The binder covered a largely helical surface of small ribosomal subunit protein bS20 from Omnitrophica bacterium. This surface was rich in lysine and arginine, with a few hydrophobic side chains and a short loop among them.

Target sequence: MANRRQAIKKIRVDRRRTERNRAVQSQVKTFARKLNAFLAQKNYEEAAKTAPLLFSKLDKAVKKGALHPNNASRHKSRLQKKLNSLKQTPAPSTTQS

Starting sequence of the 71-residue minibinder: SHREIIERLIEITREAESSSEVSDRMFAALEGYDEYDFLYLEINLALNSYAKSEFDIARERVLEILEKAAQ

The two are predicted to dock like this:
Amino acid sequence: MANRRQAIKKIRVDRRRTERNRAVQSQVKTFARKLNAFLAQKNYEEAAKTAPLLFSKLDKAVKKGALHPNNASRHKSRLQKKLNSLKQTPAPSTTQS
Amino acid sequence: SHREIIERLIEITREAESSSEVSDRMFAALEGYDEYDFLYLEINLALNSYAKSEFDIARERVLEILEKAAQ
Repeated sequence: MANRRQAIKKIRVDRRRTERNRAVQSQVKTFARKLNAFLAQKNYEEAAKTAPLLFSKLDKAVKKGALHPNNASRHKSRLQKKLNSLKQTPAPSTTQS
Repeated sequence: SHREIIERLIEITREAESSSEVSDRMFAALEGYDEYDFLYLEINLALNSYAKSEFDIARERVLEILEKAAQ
């Protein structure tokens, strides 16, 4: 059973880890939002540039313990499938508003 | 429908006894629903912010995310 001293130390460690993981999670979310927007616009060129950046952030999140490796693999697989599908039917009209 | 999908994810979150169970069951439930990839990622990030002994706290965080997504 943890005493009060051990509980206080655990709270401080958890706060520090949460702050570090918050930055990594924010970067993952930022790149994921960008990639989703490019995919919705059917902008293959920008999506293809953004995807490796997001994959790198997912790998970093795994290394820091902010994401389970299985979850990272699932996300990469689904994103790659979306890219492959868009590659076959790109929509160049995304340059016209 | 969106409401049905979110309610299913909420049910999974309330029924599950671990973060890995939430993640696995949601992955299966979202098969074929590509529009939820970002939501599923956000949930996985939240689940991994807590230790296994803190699952009750993680559950509440995930429920907050899902309730916001239902709006």

All structures and binding effects here were computed, and it would take experiments to confirm them.

At the start, the binder's second helix lay against target Asn71 and Arg74, while its third helix ran across target Gln25 to Arg33, the loop around Leu67, and Asn71 to Lys82. Each round made one swap in the reference, meaning the best design up to that point.

The first round tried L30H in the second helix, where the binder's Leu30 only grazed target Arg78. The swap was predicted to disfavor binding and was dropped. His30 made a backbone hydrogen bond to Arg78, but contacts shifted elsewhere, and the binder's Tyr40 lost its hold on target Arg74 and His75. That rearrangement may have cost more than the new bond supplied.

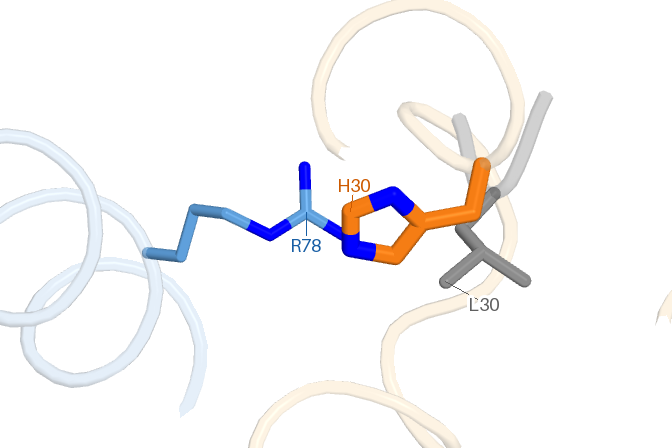
L30H is shown beside target Arg78, with the old side chain in gray, the new one in orange and the target residue in blue. The close-ups each come from a single predicted structure, whose polar contacts are dashed; the text counts only contacts that most of the models share.

N48S shortened a third-helix asparagine that rested against target Ala66 and Leu67 and hydrogen-bonded to the backbone of His68. With N48S, the modelled binder appeared to bind more tightly, and it became the reference. Ser48 kept the hydrogen bond and the contact with Leu67. A smaller polar side chain probably fitted more comfortably against the target's loop while doing much the same job.

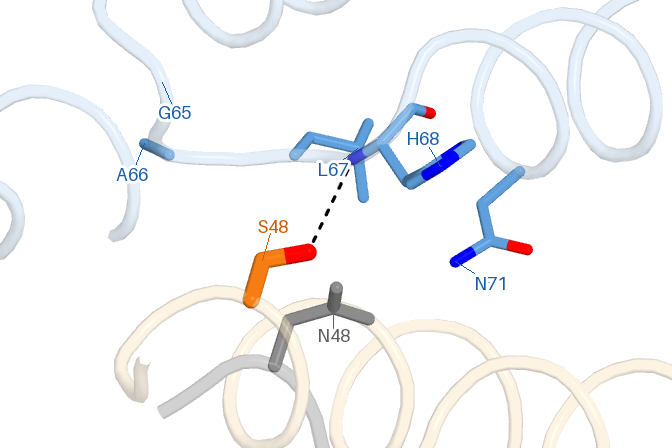
N48S is shown with target Gly65 to His68 and Asn71.

L41F enlarged a third-helix leucine that sat against target Val28 and His75. For this variant, predicted affinity declined sharply, so leucine stayed. Phe41 kept both partners and also reached target Ala32 and Leu58. The added contacts did not explain the loss, although a rigid ring may have been too bulky to let the surrounding interface settle.

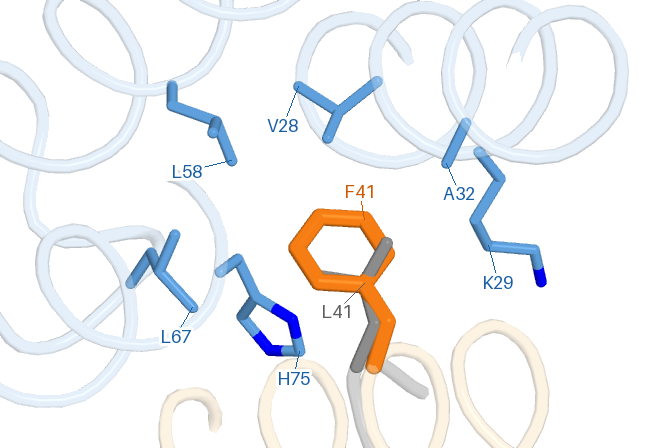
L41F is shown among target Val28, Ala32, Leu58 and His75.

D24K reversed the charge of a second-helix aspartate that formed a salt bridge with target Arg74. The swap was computed to disfavor binding and was set aside. Lys24 scarcely reached Arg74, and the binder's Ser23 and Tyr40 each lost a hydrogen bond to that arginine. Trading an attractive pair for two positive charges probably outweighed the gains elsewhere, which included a salt bridge from binder Glu54 to target Arg17.

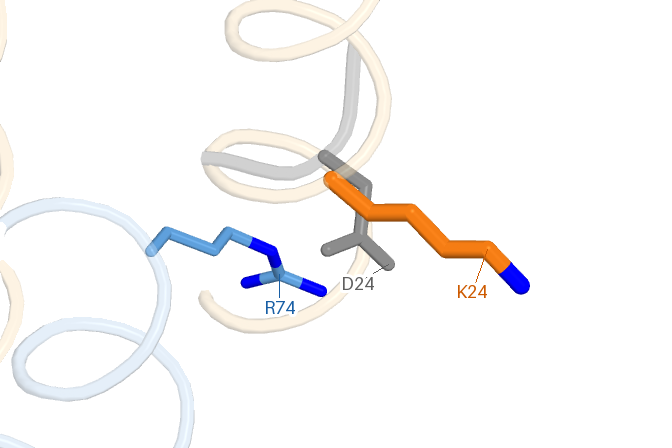
D24K is shown beside target Arg74.

Y50L changed a tyrosine in the loop after the binder's third helix, where it had no lasting contact with the target. With Y50L, the binder was predicted to bind less tightly, and tyrosine was retained. Leu50 also made no lasting contact, but its neighbor Ser49 lost a hydrogen bond to target Gln25. The tyrosine may therefore have helped indirectly, by holding the end of the helix in position.

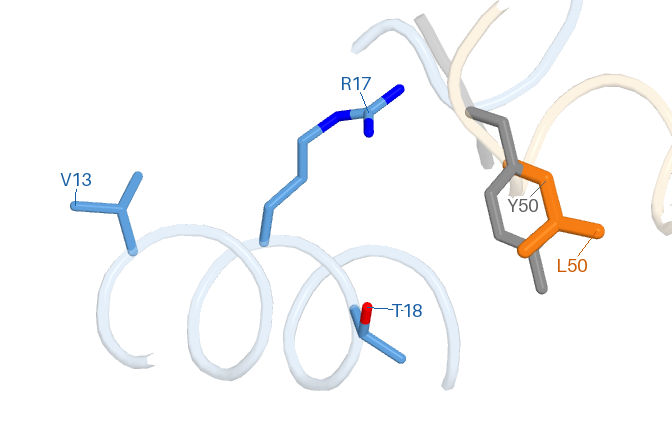
Y50L is shown with target Val13, Arg17 and Thr18.

Y40L replaced a third-helix tyrosine that hydrogen-bonded to target Arg74 and leaned on His75. Predicted affinity improved, and Y40L joined N48S in the reference. Leu40 still touched His75, and the binder's Phe27 now did too, although hydrogen bonds from binder positions 23 and 40 to Arg74 disappeared. The smaller leucine plausibly allowed better hydrophobic packing around the histidine, worth more than the lost polar contacts.

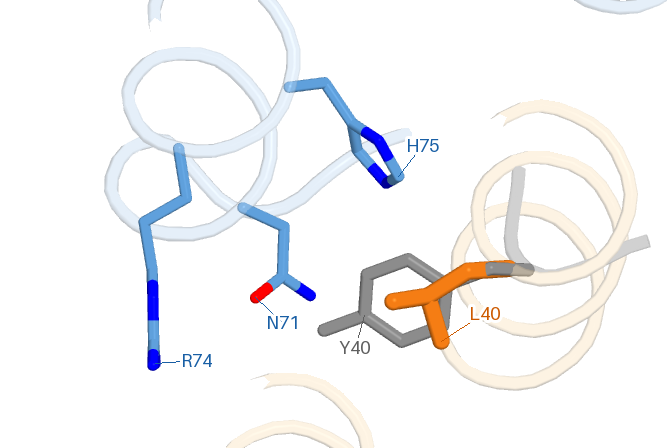
Y40L is shown with target Asn71, Arg74 and His75.

D37E lengthened a third-helix aspartate that lay against target Arg78 and formed a salt bridge with it. The swap had an essentially neutral influence on predicted binding and was not carried forward. Glu37 preserved both interactions, adding a hydrogen bond to target His75 and contact with Leu79. The negative charge shared by the two side chains seemed to matter more than their reach.

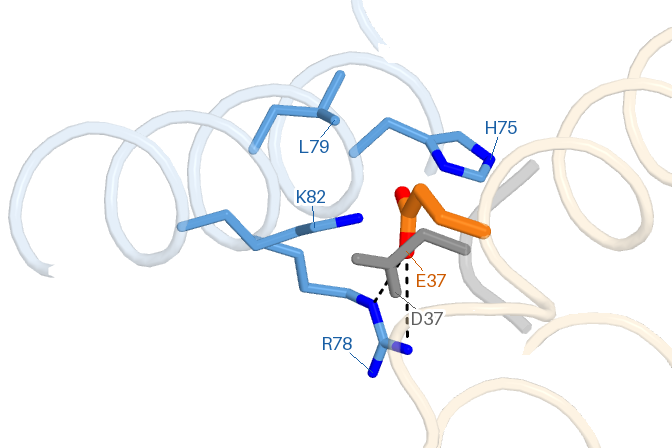
D37E is shown with target His75, Arg78, Leu79 and Lys82.

A51G removed the methyl group of a binder loop alanine that just brushed target Arg17. With A51G, the modelled binder appeared to bind about as tightly, and the reference stood. Gly51 had no persistent target contact, and the binder's Glu54 no longer sat close to the similarly charged target Asp14. The methyl group probably contributed little at this edge of the interface.

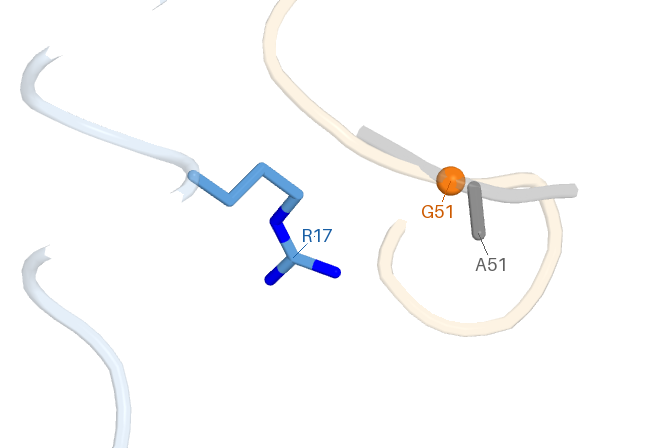
A51G is shown near target Arg17.

S48F put an aromatic ring where the binder's serine touched target Leu67 and hydrogen-bonded to the backbone of His68. Computed affinity declined, so serine remained. Phe48 lay against target Leu67 and Asn71 but lacked the hydrogen bond. Some contacts formed elsewhere, while binder Leu45 parted from target Lys29. Together with N48S, this suggested that the site suited a small side chain able to bond to the loop's backbone.

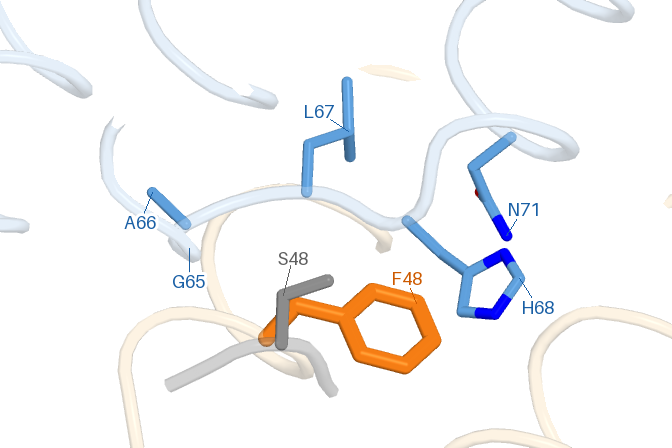
S48F is shown with target Gly65 to His68 and Asn71.

E54R reversed the charge of a binder loop glutamate that touched target Lys10, formed a salt bridge with Arg17 and lay near the negative Asp14. The swap was predicted to be roughly neutral and was not adopted. Arg54 found no stable partner, and binder Ser48 lost its contacts with target Leu67 and His68. Removing an attraction and a repulsion together may have balanced out, though the contacts left unclear why the loss at Ser48 was tolerated.

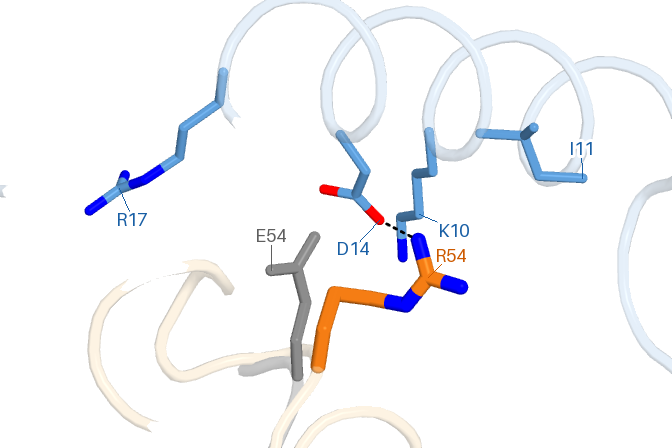
E54R is shown with target Lys10, Ile11, Asp14 and Arg17.

S49N altered the end of the third helix, where serine hydrogen-bonded to target Gln25. With S49N, the binder was expected to bind more tightly, making N48S/Y40L/S49N the reference. Asn49 kept the bond to Gln25, added one to target Asn21, and made a backbone hydrogen bond to Arg17. Its longer side chain, with an amide that can both donate and accept hydrogen bonds, probably bridged polar groups on successive turns of the target helix.

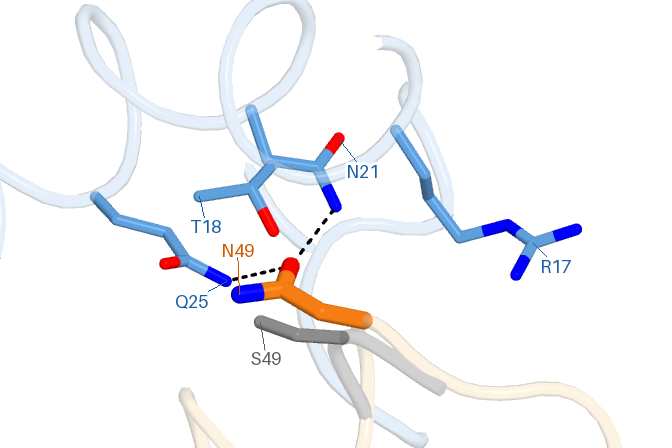
S49N is shown with target Arg17, Thr18, Asn21 and Gln25.

E42T removed the charge of a third-helix glutamate that made only glancing contact with target Lys29. Predicted affinity held about steady, and the reference was unchanged. Thr42 touched Lys29 just as lightly. The glutamate had formed no steady salt bridge, so there was probably little to lose despite the positive charge nearby.

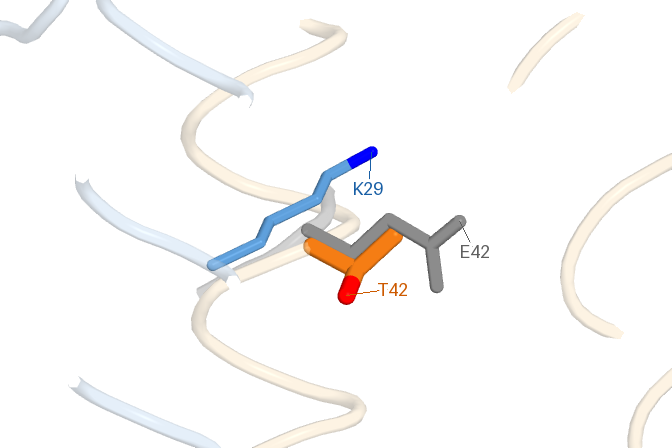
E42T is shown beside target Lys29.

L41N placed a polar side chain of similar size where the binder's leucine met target Val28 and His75. The swap strongly disfavored modelled binding and was discarded. The binder adopted a different pose, in which Asn41 hydrogen-bonded to the backbone of target Ala66 and His68 and touched Leu67 and Asn71. Taken with L41F, this suggested that the position needed both hydrophobic character and moderate bulk.

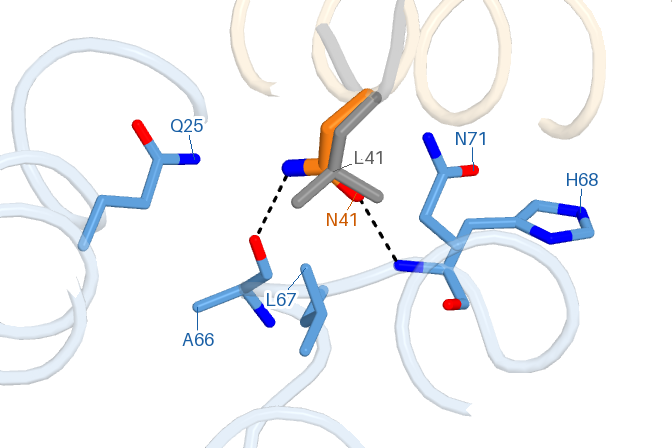
L41N is shown with target Gln25, Ala66, Leu67, His68 and Asn71, with the old binder superimposed on the new pose.

L45A trimmed a third-helix leucine that nestled against target Gln25, Lys29 and Leu67 and made a backbone hydrogen bond to Gln25. With L45A, the binder was predicted to bind far less tightly, and leucine was kept. Ala45 retained the Gln25 interactions but reached neither Lys29 nor Leu67. Although binder Leu41 gained contact with target Leu58, alanine's lone methyl probably left a gap where leucine had spanned the target's helix and loop.

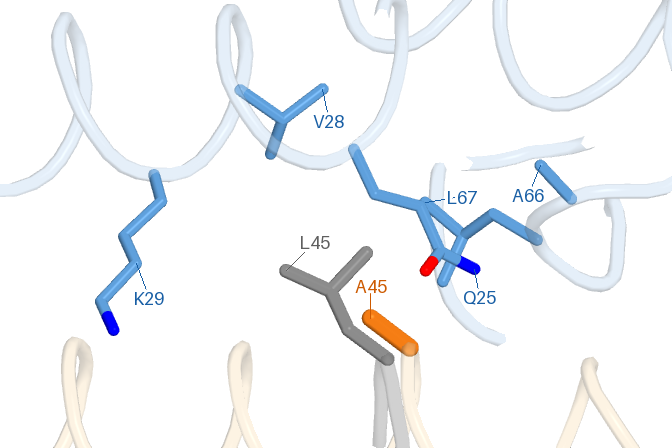
L45A is shown among target Gln25, Val28, Lys29, Ala66 and Leu67.

N49K introduced a positive charge where the binder's asparagine hydrogen-bonded to target Arg17, Asn21 and Gln25. Computed affinity fell steeply, so asparagine stayed. Lys49 rested on Gln25 without those bonds and brought its charge close to target Lys29, while binder Phe38 shifted from target Lys29 and Arg33 to Asn36. Lost hydrogen bonds and charge repulsion probably acted together.

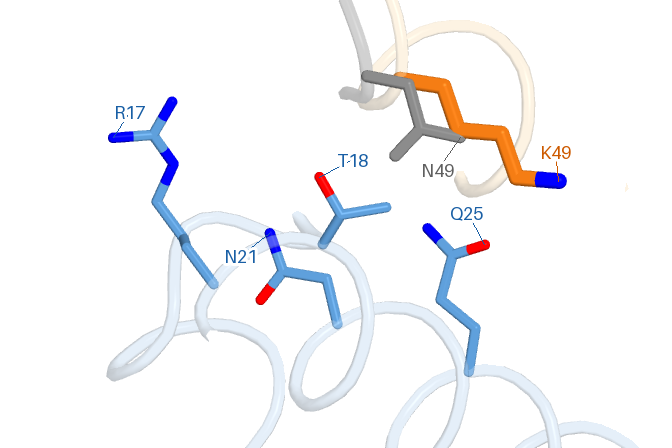
N49K is shown with target Arg17, Thr18, Asn21 and Gln25.

L40I exchanged the binder leucine lying against target His75 for its isomer. The swap was predicted to disfavor binding and was not kept. Ile40 also touched His75, so the contacts offered no explanation. Isoleucine's branch point, closer to the backbone, may have suited the helix or the local packing less well.

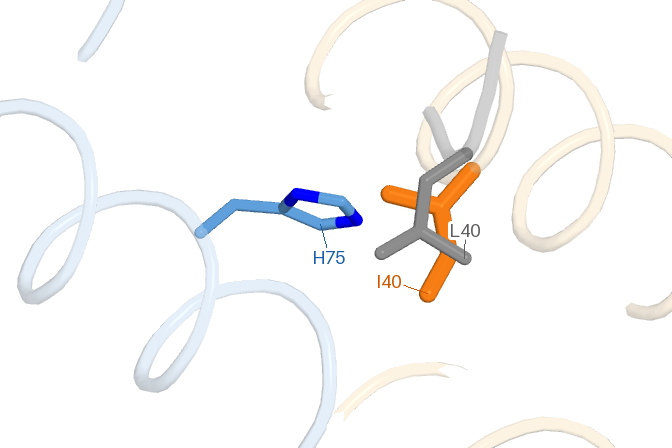
L40I is shown beside target His75.

The best design overall was Y40L/N48S/S49N. It was predicted to bind far better than the starting design, and its interface was modelled with confidence.

Final sequence: SHREIIERLIEITREAESSSEVSDRMFAALEGYDEYDFLLLEINLALSNYAKSEFDIARERVLEILEKAAQ

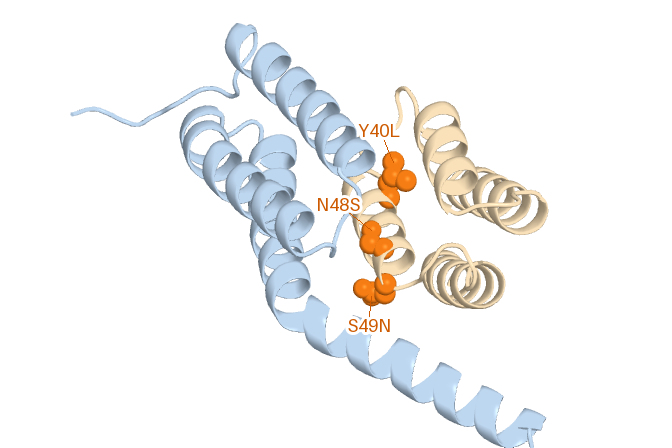
The final complex is shown with the target in pale blue, the binder in pale orange and the side chains of Y40L/N48S/S49N as orange spheres.

The predictions favored a binder with a closely fitted hydrophobic center on its third helix. Leu41 against target Val28 and His75, and Leu45 against target Gln25, Lys29 and Leu67, appeared to carry much of the interface. Leucine also served better than tyrosine or isoleucine at binder position 40, beside target His75. The binder's Phe27 and Phe38 provided further packing, though neither was tested by a swap.

Around that center, the predictions favored a small hydrogen-bonding serine at binder position 48 for the backbone of target His68, and asparagine at position 49 for target Asn21 and Gln25. Acidic side chains at binder positions 24 and 37 paired with target Arg74 and Arg78, respectively, with either aspartate or glutamate serving at 37. The binder's Tyr50 was worth keeping despite its lack of steady contact, while positions 42, 51 and 54 tolerated the swaps tried. The changes predicted to weaken binding were lysine at binder position 24 or 49, phenylalanine at 41 or 48, a polar replacement for leucine at 30 or 41, and trimming Leu45 to alanine, along with isoleucine at 40 and leucine at 50. On this surface, matching size, polarity and charge to each site seemed to count for more than adding contacts.